# Design review: an antibody Fv against an ATP synthase delta/epsilon protein

The target is the ATP synthase F1 complex delta/epsilon subunit N-terminal domain-containing protein from Bacteroidota.

Target sequence, possibly one domain of the protein: MKLEIISPEKTYFKGDVDSVTLPGILGPFQILNNHAPLISLLTKGLIEFSTNGHIKEMKISDGFVEVSNNNITVCIDPIKKKVKLDE

Starting Fv, with heavy (H:) and light (L:) chains each numbered sequentially: VH: QVQLVQSGAEVKKPGSSVKVSCKASGYTSGFYAISWVRQAPGQGLEYLGIIIVFIKTINYNEKFKGRVTITADKSTSTAYMELSSLRSEDTAVYYCARINLRRSSPSYGFEVWGQGTMVTVSS VL: DVVMTQSPLSLPVTLGQPASISCRSSQSLLDEGQVIFLYWFQQRPGQSPRRLIYEVSKRDSGVPDRFSGSGSGTDFTLKISRVEAEDVGVYYCMQFNFRQSTFGQGTKLEIK

Backbone model:
Amino acid sequence: MKLEIISPEKTYFKGDVDSVTLPGILGPFQILNNHAPLISLLTKGLIEFSTNGHIKEMKISDGFVEVSNNNITVCIDPIKKKVKLDE
Amino acid sequence: QVQLVQSGAEVKKPGSSVKVSCKASGYTSGFYAISWVRQAPGQGLEYLGIIIVFIKTINYNEKFKGRVTITADKSTSTAYMELSSLRSEDTAVYYCARINLRRSSPSYGFEVWGQGTMVTVSS
Amino acid sequence: DVVMTQSPLSLPVTLGQPASISCRSSQSLLDEGQVIFLYWFQQRPGQSPRRLIYEVSKRDSGVPDRFSGSGSGTDFTLKISRVEAEDVGVYYCMQFNFRQSTFGQGTKLEIK
Repeated sequence: MKLEIISPEKTYFKGDVDSVTLPGILGPFQILNNHAPLISLLTKGLIEFSTNGHIKEMKISDGFVEVSNNNITVCIDPIKKKVKLDE
Repeated sequence: QVQLVQSGAEVKKPGSSVKVSCKASGYTSGFYAISWVRQAPGQGLEYLGIIIVFIKTINYNEKFKGRVTITADKSTSTAYMELSSLRSEDTAVYYCARINLRRSSPSYGFEVWGQGTMVTVSS
Repeated sequence: DVVMTQSPLSLPVTLGQPASISCRSSQSLLDEGQVIFLYWFQQRPGQSPRRLIYEVSKRDSGVPDRFSGSGSGTDFTLKISRVEAEDVGVYYCMQFNFRQSTFGQGTKLEIK
């Protein structure tokens, strides 16, 4: 799967991932390979993703996600605080 | 304050195409979508499709798939809806509506509507 | 496709009396991990639609508190506790997701 985490001003991550866990409005949910198409709103919480054997995290306050054809685009609102996480 | 201003009324012949514009003003940043909705005279509201402007993700009502094309130009803050192969039953007022892609209020969309564009299809 | 069915389609009401509009979806709007995106719009004659209620029951800013929304699953209701002359128009329910959105047929509210 390919993950891209963006705001209108910048890209926070772009690369291949094995899994993504997102802070859904009703609780965390996970995207794996061949997930059905989805557009969903996100709430305050953690984005967690596995890439090249490493687990990375990013704290967000608001956003949405689109999943289609193993492409995951996570859009975060630049008006809210953003936390960069390095592994 | 966000406002949506649409292009003017159009009269078209059957088999032609129409392209309606929807210009957004009063906003500078953030994620939003533009949805298109129509209303035939004396009839209800009918969804046509949506574009998420920043990432250009587009979804169409399957009834109109193949005839409707939705695009956006970020440099002019303008969305477009083009309907091809026009028929008399396509005579309607066409609306654009904004969808704010934030969870917070007034999130979840359709909070701002354009004034409508009358499209008349007649032979 | 999700079909939204409103009743009644015509609603004559005496000023000051309550009004109730039903909206039923052909399948449950509950989804795992997602909020129900159910809206109510008001369209006055010659005007664009105006959002009244979002997320089933949340009133938009500037909407009088005599308007309320409720429901879950497949059954949703818009209530006006005391109808005023300015409430004349057509009311639409709508379900929304980014893949499919459908309106009910509309309910025309008129003063007797």

All structures and changes in binding described here come from computation, and none from experiment.

## The heavy-chain loops

The first candidate is H:I52V+H:I55V+H:R102F. Both isoleucines rest on target Phe64 (target residues carry no prefix), and H:Ile52 also reaches Ile39. H:Arg102 forms a salt bridge with Asp77 and touches Ile79. The candidate ranks level with the starting design, which remains the incumbent. Both valines keep Phe64, while H:Phe102 lies against Asp62, Gly63, Ile76 and Asp77. This packing may offset the lost salt bridge.

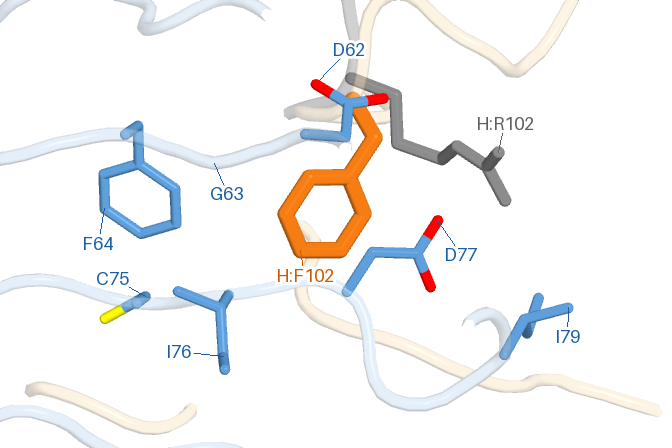
H:R102F near Asp62, Ile76 and Asp77, with the old side chain gray, the new one orange and target residues blue. In every panel, a dashed line is a polar contact in that particular model; a bond that most other predictions lack is treated as absent in the text.

H:I52V alone trims the side chain that spans Ile39 and Phe64. The ranking is essentially unchanged. Valine holds Phe64 and gives up Ile39, suggesting that reaching Ile39 from here adds little.

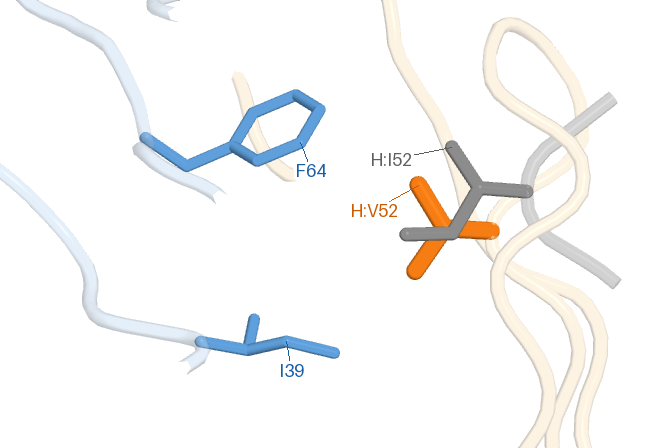
H:I52V beside target Ile39 and Phe64.

H:F54W enlarges the CDR-H2 ring that sits on Ile6 and Pro8. By the model, binding is about as likely as before. Tryptophan retains only Pro8, and H:Arg103 loses its contact with Thr43. The extra aromatic surface apparently finds nothing useful to cover.

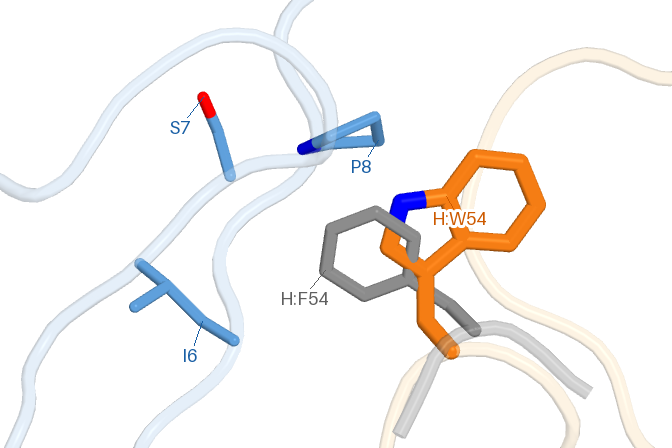
H:F54W with target Ile6, Ser7 and Pro8.

In CDR-H1, H:F31M replaces a ring lodged among Ser7, Pro8, Phe64, Cys75 and Ile76. This candidate ranks alongside the incumbent. Methionine leaves Ser7 and Pro8, keeps the rest and adds Gly63, so a flexible hydrophobic chain seems an adequate substitute for the ring.

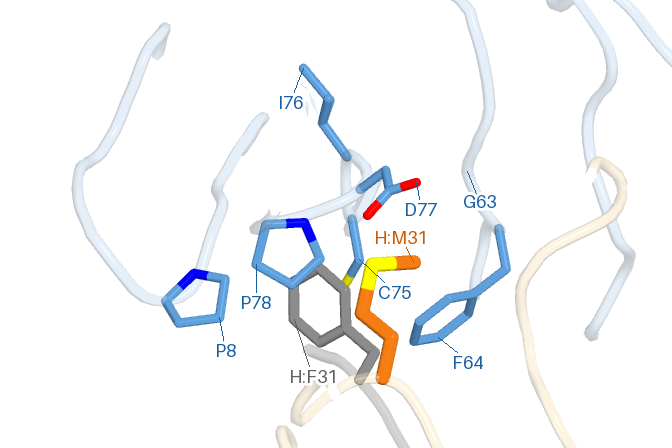
H:F31M among target Pro8, Gly63, Phe64, Cys75 and Ile76.

## Around target Ile39, Phe64 and Glu66

L:R99W changes a CDR-L3 arginine that only grazes Pro37. Predicted binding hardly moves. The tryptophan settles on Ile39, which H:Ile52 and L:Phe98 already contact, perhaps leaving little more to gain there.

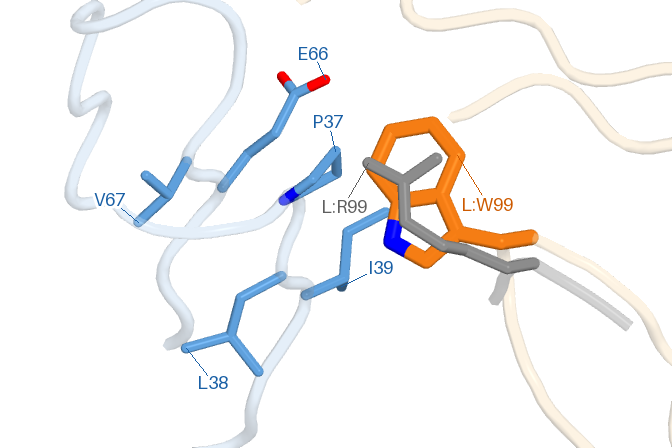
L:R99W near target Pro37, Leu38 and Ile39.

H:F31L+H:I55E+H:T57N alters the ring on the patch around Cys75, the isoleucine on Phe64 and a threonine hydrogen-bonded to Glu66. The model finds this candidate far less likely to bind. It yields no reliable pose, so the new contacts are unknown. A negative charge beside hydrophobic Phe64 and acidic Glu66 is a plausible cause, although the mutations cannot be separated.

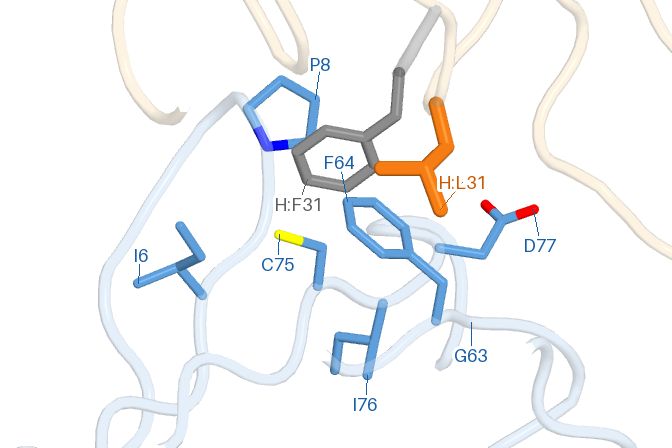
H:F31L with target Pro8, Phe64, Cys75 and Ile76.

H:T57K puts a positive charge in place of the hydroxyl that bonds to Glu66. The rank stays about the same. Lysine makes a salt bridge with Glu66, and H:Arg103 slips off Thr43. The charge pair may only repay the lost hydrogen bond and the cost of immobilizing a long side chain.

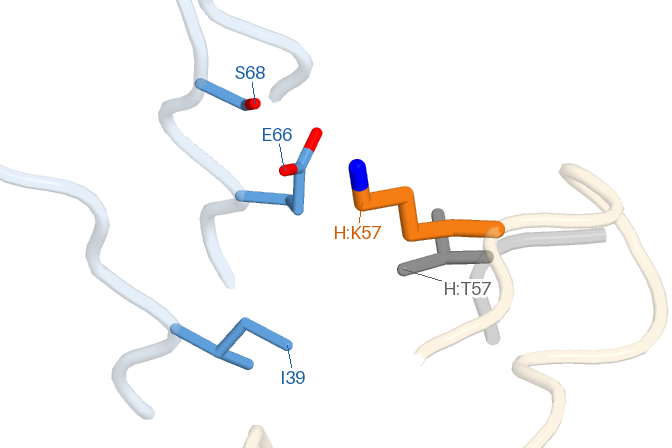
H:T57K beside target Ile39, Glu66 and Ser68.

Next comes H:F54H+H:I55Y+H:L101W. The original H:Phe54 covers Ile6 and Pro8, while H:Ile55 and H:Leu101 both meet Phe64. The combination ranks worse, and the model cannot place it with confidence. Large rings may crowd Phe64, or histidine may be too polar for Ile6 and Pro8.

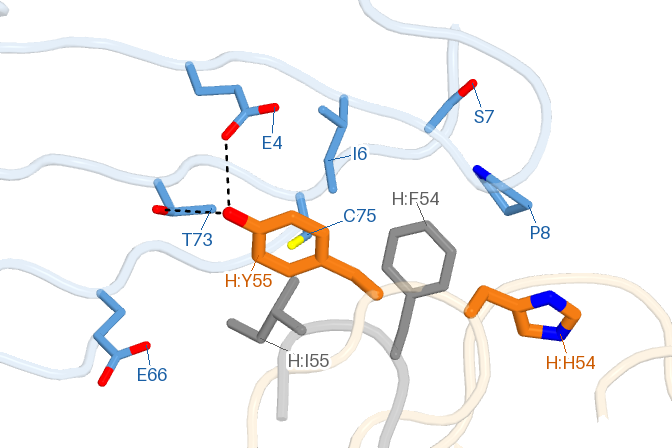
H:I55Y and H:F54H with target Ile6, Pro8, Glu66 and Cys75.

H:N59T+H:L101F+H:S104K changes the CDR-H3 leucine on Phe64, along with an asparagine that brushes Ile39 and a serine that brushes Asp62. Binding is predicted to be neither more nor less likely. H:Phe101 keeps Phe64, while the threonine and lysine make no lasting contact. A modest ring appears tolerable at H:101, and the starting design is still the incumbent.

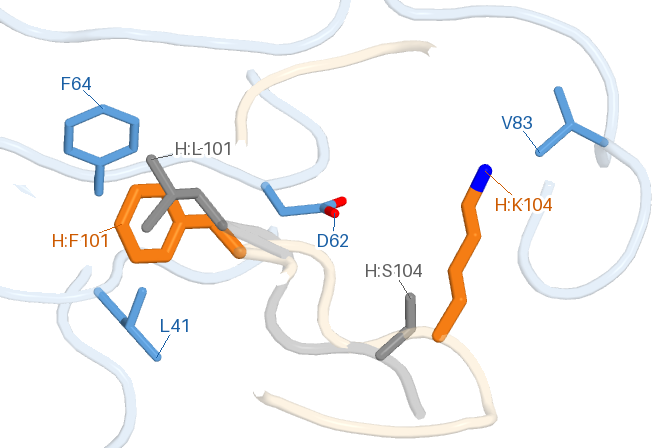
H:L101F and H:S104K near target Leu41, Asp62 and Phe64.

## The Pro8 patch and the surface facing CDR-H3

H:F54L exchanges the ring on Ile6 and Pro8 for a branched aliphatic side chain. It ranks better and becomes the incumbent. Leucine touches Pro8 and Cys75, H:Phe31 gains Asp77, and H:Arg103 loses Thr43. Since tryptophan brings no benefit here, fit probably matters more than size, with leucine nestling closer to Cys75. The Thr43 contact looks dispensable.

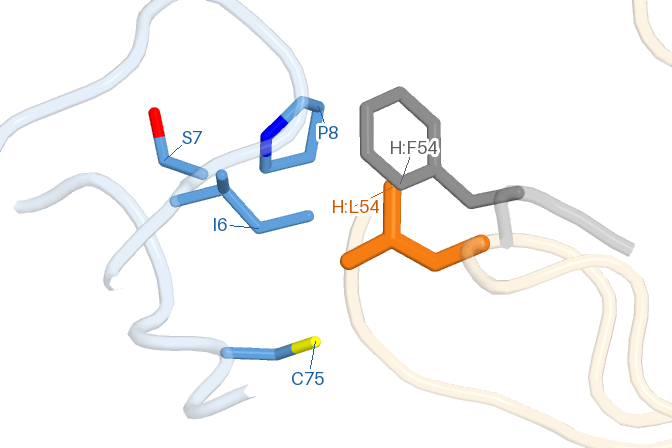
H:F54L with target Ile6, Ser7, Pro8 and Cys75.

On this background, H:I52T+H:R102S+H:R103K replaces the isoleucine on Ile39 and Phe64, the arginine paired with Asp77, and the arginine that lies on Ile25 and makes a backbone hydrogen bond to Asp62. It ranks far worse, with no dependable pose. Threonine resembles the tolerated valine in size, so its polarity may be costly near Phe64. Serine at H:102 could also hurt, offering neither arginine's charge nor phenylalanine's surface.

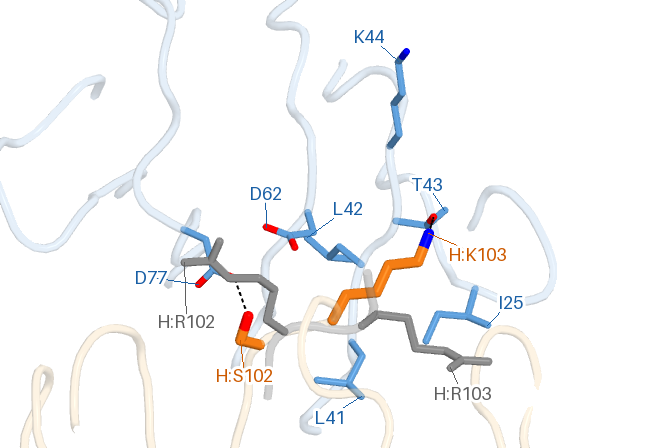
H:R103K and H:R102S near target Ile25, Thr43, Asp62 and Asp77.

H:L54V+H:L101W+H:Y108F changes the leucine on Pro8 and Cys75, the leucine now between Leu41 and Phe64, and a tyrosine on Leu41. By the model, the result is less likely to bind. H:Val54 touches only Ile6, H:Trp101 keeps Phe64 without Leu41, and H:Phe108 stays on Leu41. H:Ile52 also loses Ile39. Valine may be too short, though tryptophan at H:101 is suspect too, having now appeared in two poorer candidates.

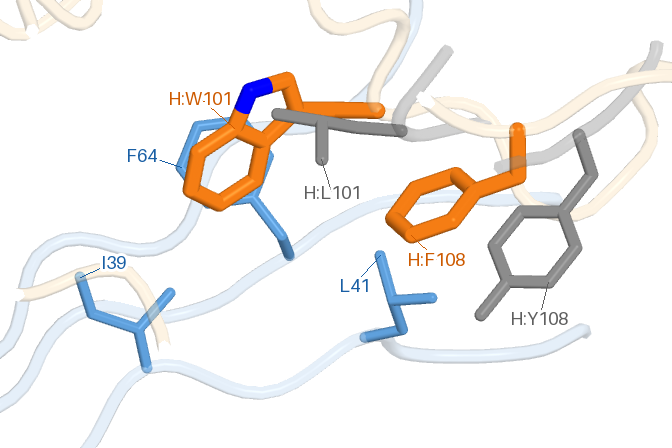
H:L101W and H:Y108F with target Ile39, Leu41 and Phe64.

H:F31M returns, this time alongside H:Leu54, where the old ring contacts Pro8, Gly63, Phe64, Cys75, Ile76 and Asp77. Again the ranking holds steady, and the mutation is not kept. Methionine preserves all but Asp77, supporting the view that either side chain fills this hydrophobic site.

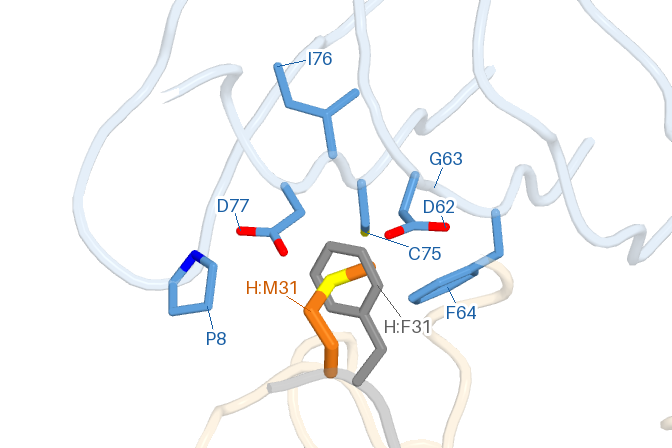
H:F31M amid target Pro8, Phe64, Cys75, Ile76 and Asp77.

## The light-chain side and CDR-H3

H:L54Y+H:R103H+L:F98S alters the leucine on Pro8 and Cys75, the arginine at Ile25 and Asp62, and the CDR-L3 ring over Ile39 and Leu41. The candidate ranks worse, and its placement is too uncertain to give contacts. Serine would plausibly leave a hydrophobic stretch of strand uncovered, while tyrosine may undo the fit gained with leucine.

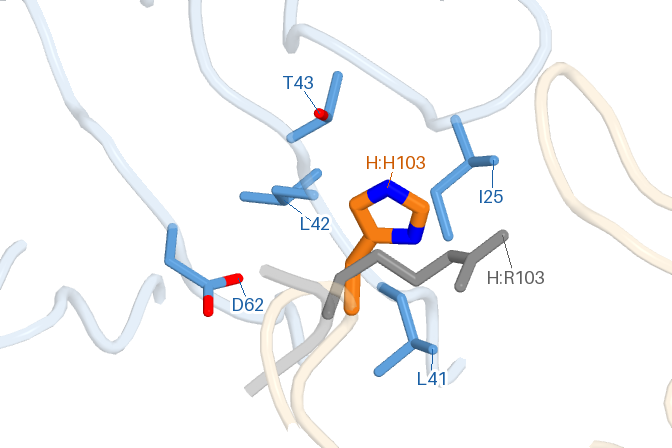
H:R103H near target Ile25, Thr43 and Asp62.

H:F31M+H:S107Y+L:G33F combines the swap on the Phe64 and Cys75 patch with mutations at two little-used positions. H:Ser107 has no stable contact, and L:Gly33 only skims Gly24, Ile25 and Ser40. The model rates this candidate far more likely to bind, and all three mutations carry forward.

L:Phe33 lies against Phe29 and Leu38 and makes a backbone hydrogen bond to Ser40. H:Tyr107 meets Glu87, which also gains a salt bridge from H:Arg102. H:Met31 covers Gly63, Phe64, Cys75 and Ile76. Because H:F31M alone is neutral, the gain probably comes from one or both new aromatics, which widen the interface.

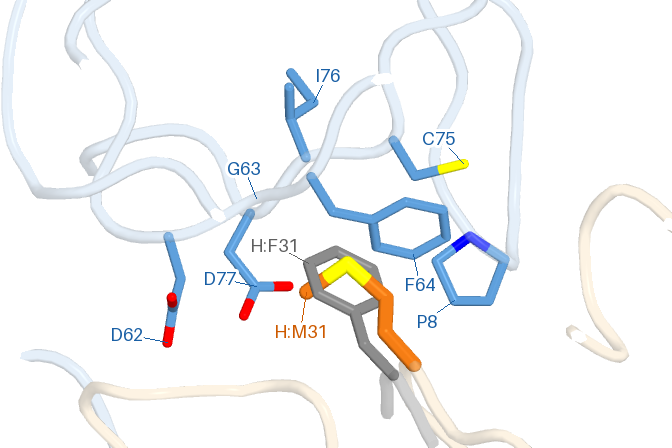
H:F31M with target Gly63, Phe64, Cys75 and Ile76.

H:I52L+H:R103Y+L:V35P changes the isoleucine on Ile39 and Phe64 and both the arginine and the valine resting on Ile25. It ranks better and takes over as incumbent. H:Leu52 keeps only Phe64, H:Tyr103 preserves Ile25 and the backbone bond to Asp62, and L:Pro35 reaches Leu26 as well as Ile25. H:Arg102 gives up Glu87 and lies against Asp62 and Asp77. Proline may stiffen CDR-L1, and tyrosine may suit nonpolar Ile25, but no mutation is isolated.

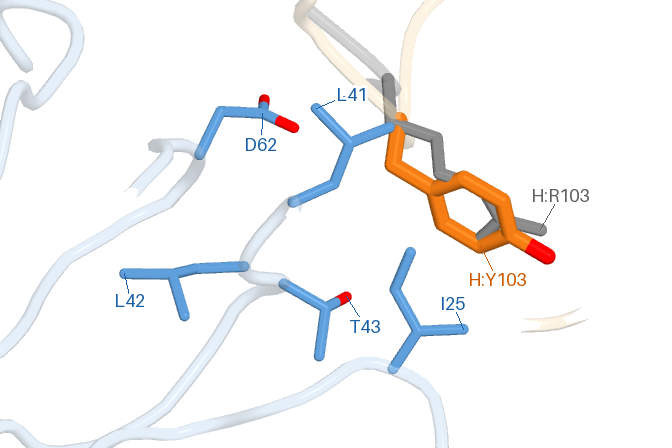
H:R103Y beside target Ile25, Leu41 and Asp62.

## The whole interface

The best design carries H:F31M+H:I52L+H:F54L+H:R103Y+H:S107Y+L:G33F+L:V35P. It ranks far better than the start, and its interface is predicted with confidence.

Final sequence: VH: QVQLVQSGAEVKKPGSSVKVSCKASGYTSGMYAISWVRQAPGQGLEYLGIILVLIKTINYNEKFKGRVTITADKSTSTAYMELSSLRSEDTAVYYCARINLRYSSPYYGFEVWGQGTMVTVSS VL: DVVMTQSPLSLPVTLGQPASISCRSSQSLLDEFQPIFLYWFQQRPGQSPRRLIYEVSKRDSGVPDRFSGSGSGTDFTLKISRVEAEDVGVYYCMQFNFRQSTFGQGTKLEIK

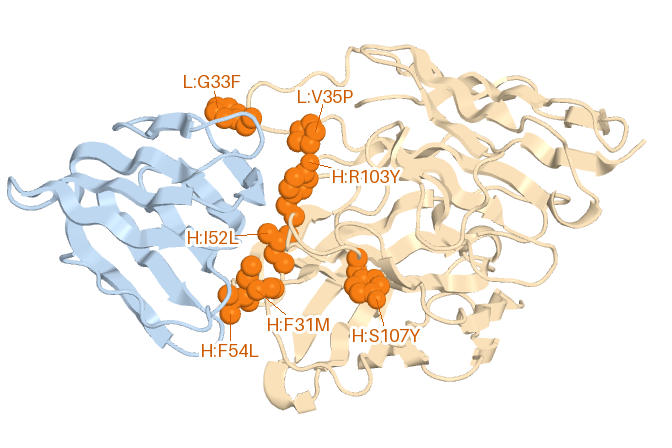
The final complex, with the target pale blue, the binder pale orange and side chains that differ from the start as orange spheres.

The predictions favor a hydrophobic core of medium-sized side chains, with H:Met31, H:Leu52, H:Ile55 and H:Leu101 around target Phe64. Beside them, H:Leu54 covers Ile6, Pro8 and Cys75, and it is the only substitution that improves the ranking when tried alone. The aromatics H:Tyr108, L:Phe37 and L:Phe98 cover the strand bearing Ile39 and Leu41.

They also favor extending this nonpolar surface, with an aromatic at L:33 against Phe29 and Leu38, and L:Pro35 and H:Tyr103 on the Ile25 loop. That support comes from combinations. H:Tyr107 is less certain, since it is not among the final contacts.

Polar contacts complete the modelled site: H:Thr57 with Glu66, H:Arg102 with Asp77, H:Tyr103 and H:Ser104 with Asp62, L:Gln34 with the backbone of Ile39 and Leu41, and framework H:Lys74 with that of Pro8. Adding a salt bridge to Glu66 brings no predicted gain.

The predictions argue against charged or small polar residues at H:52, H:55 and L:98, serine at H:102 and tryptophan at H:101, although each warning rests on candidates with several mutations. Overall, they favor keeping the core snug and nonpolar while reaching hydrophobic surface at its edge.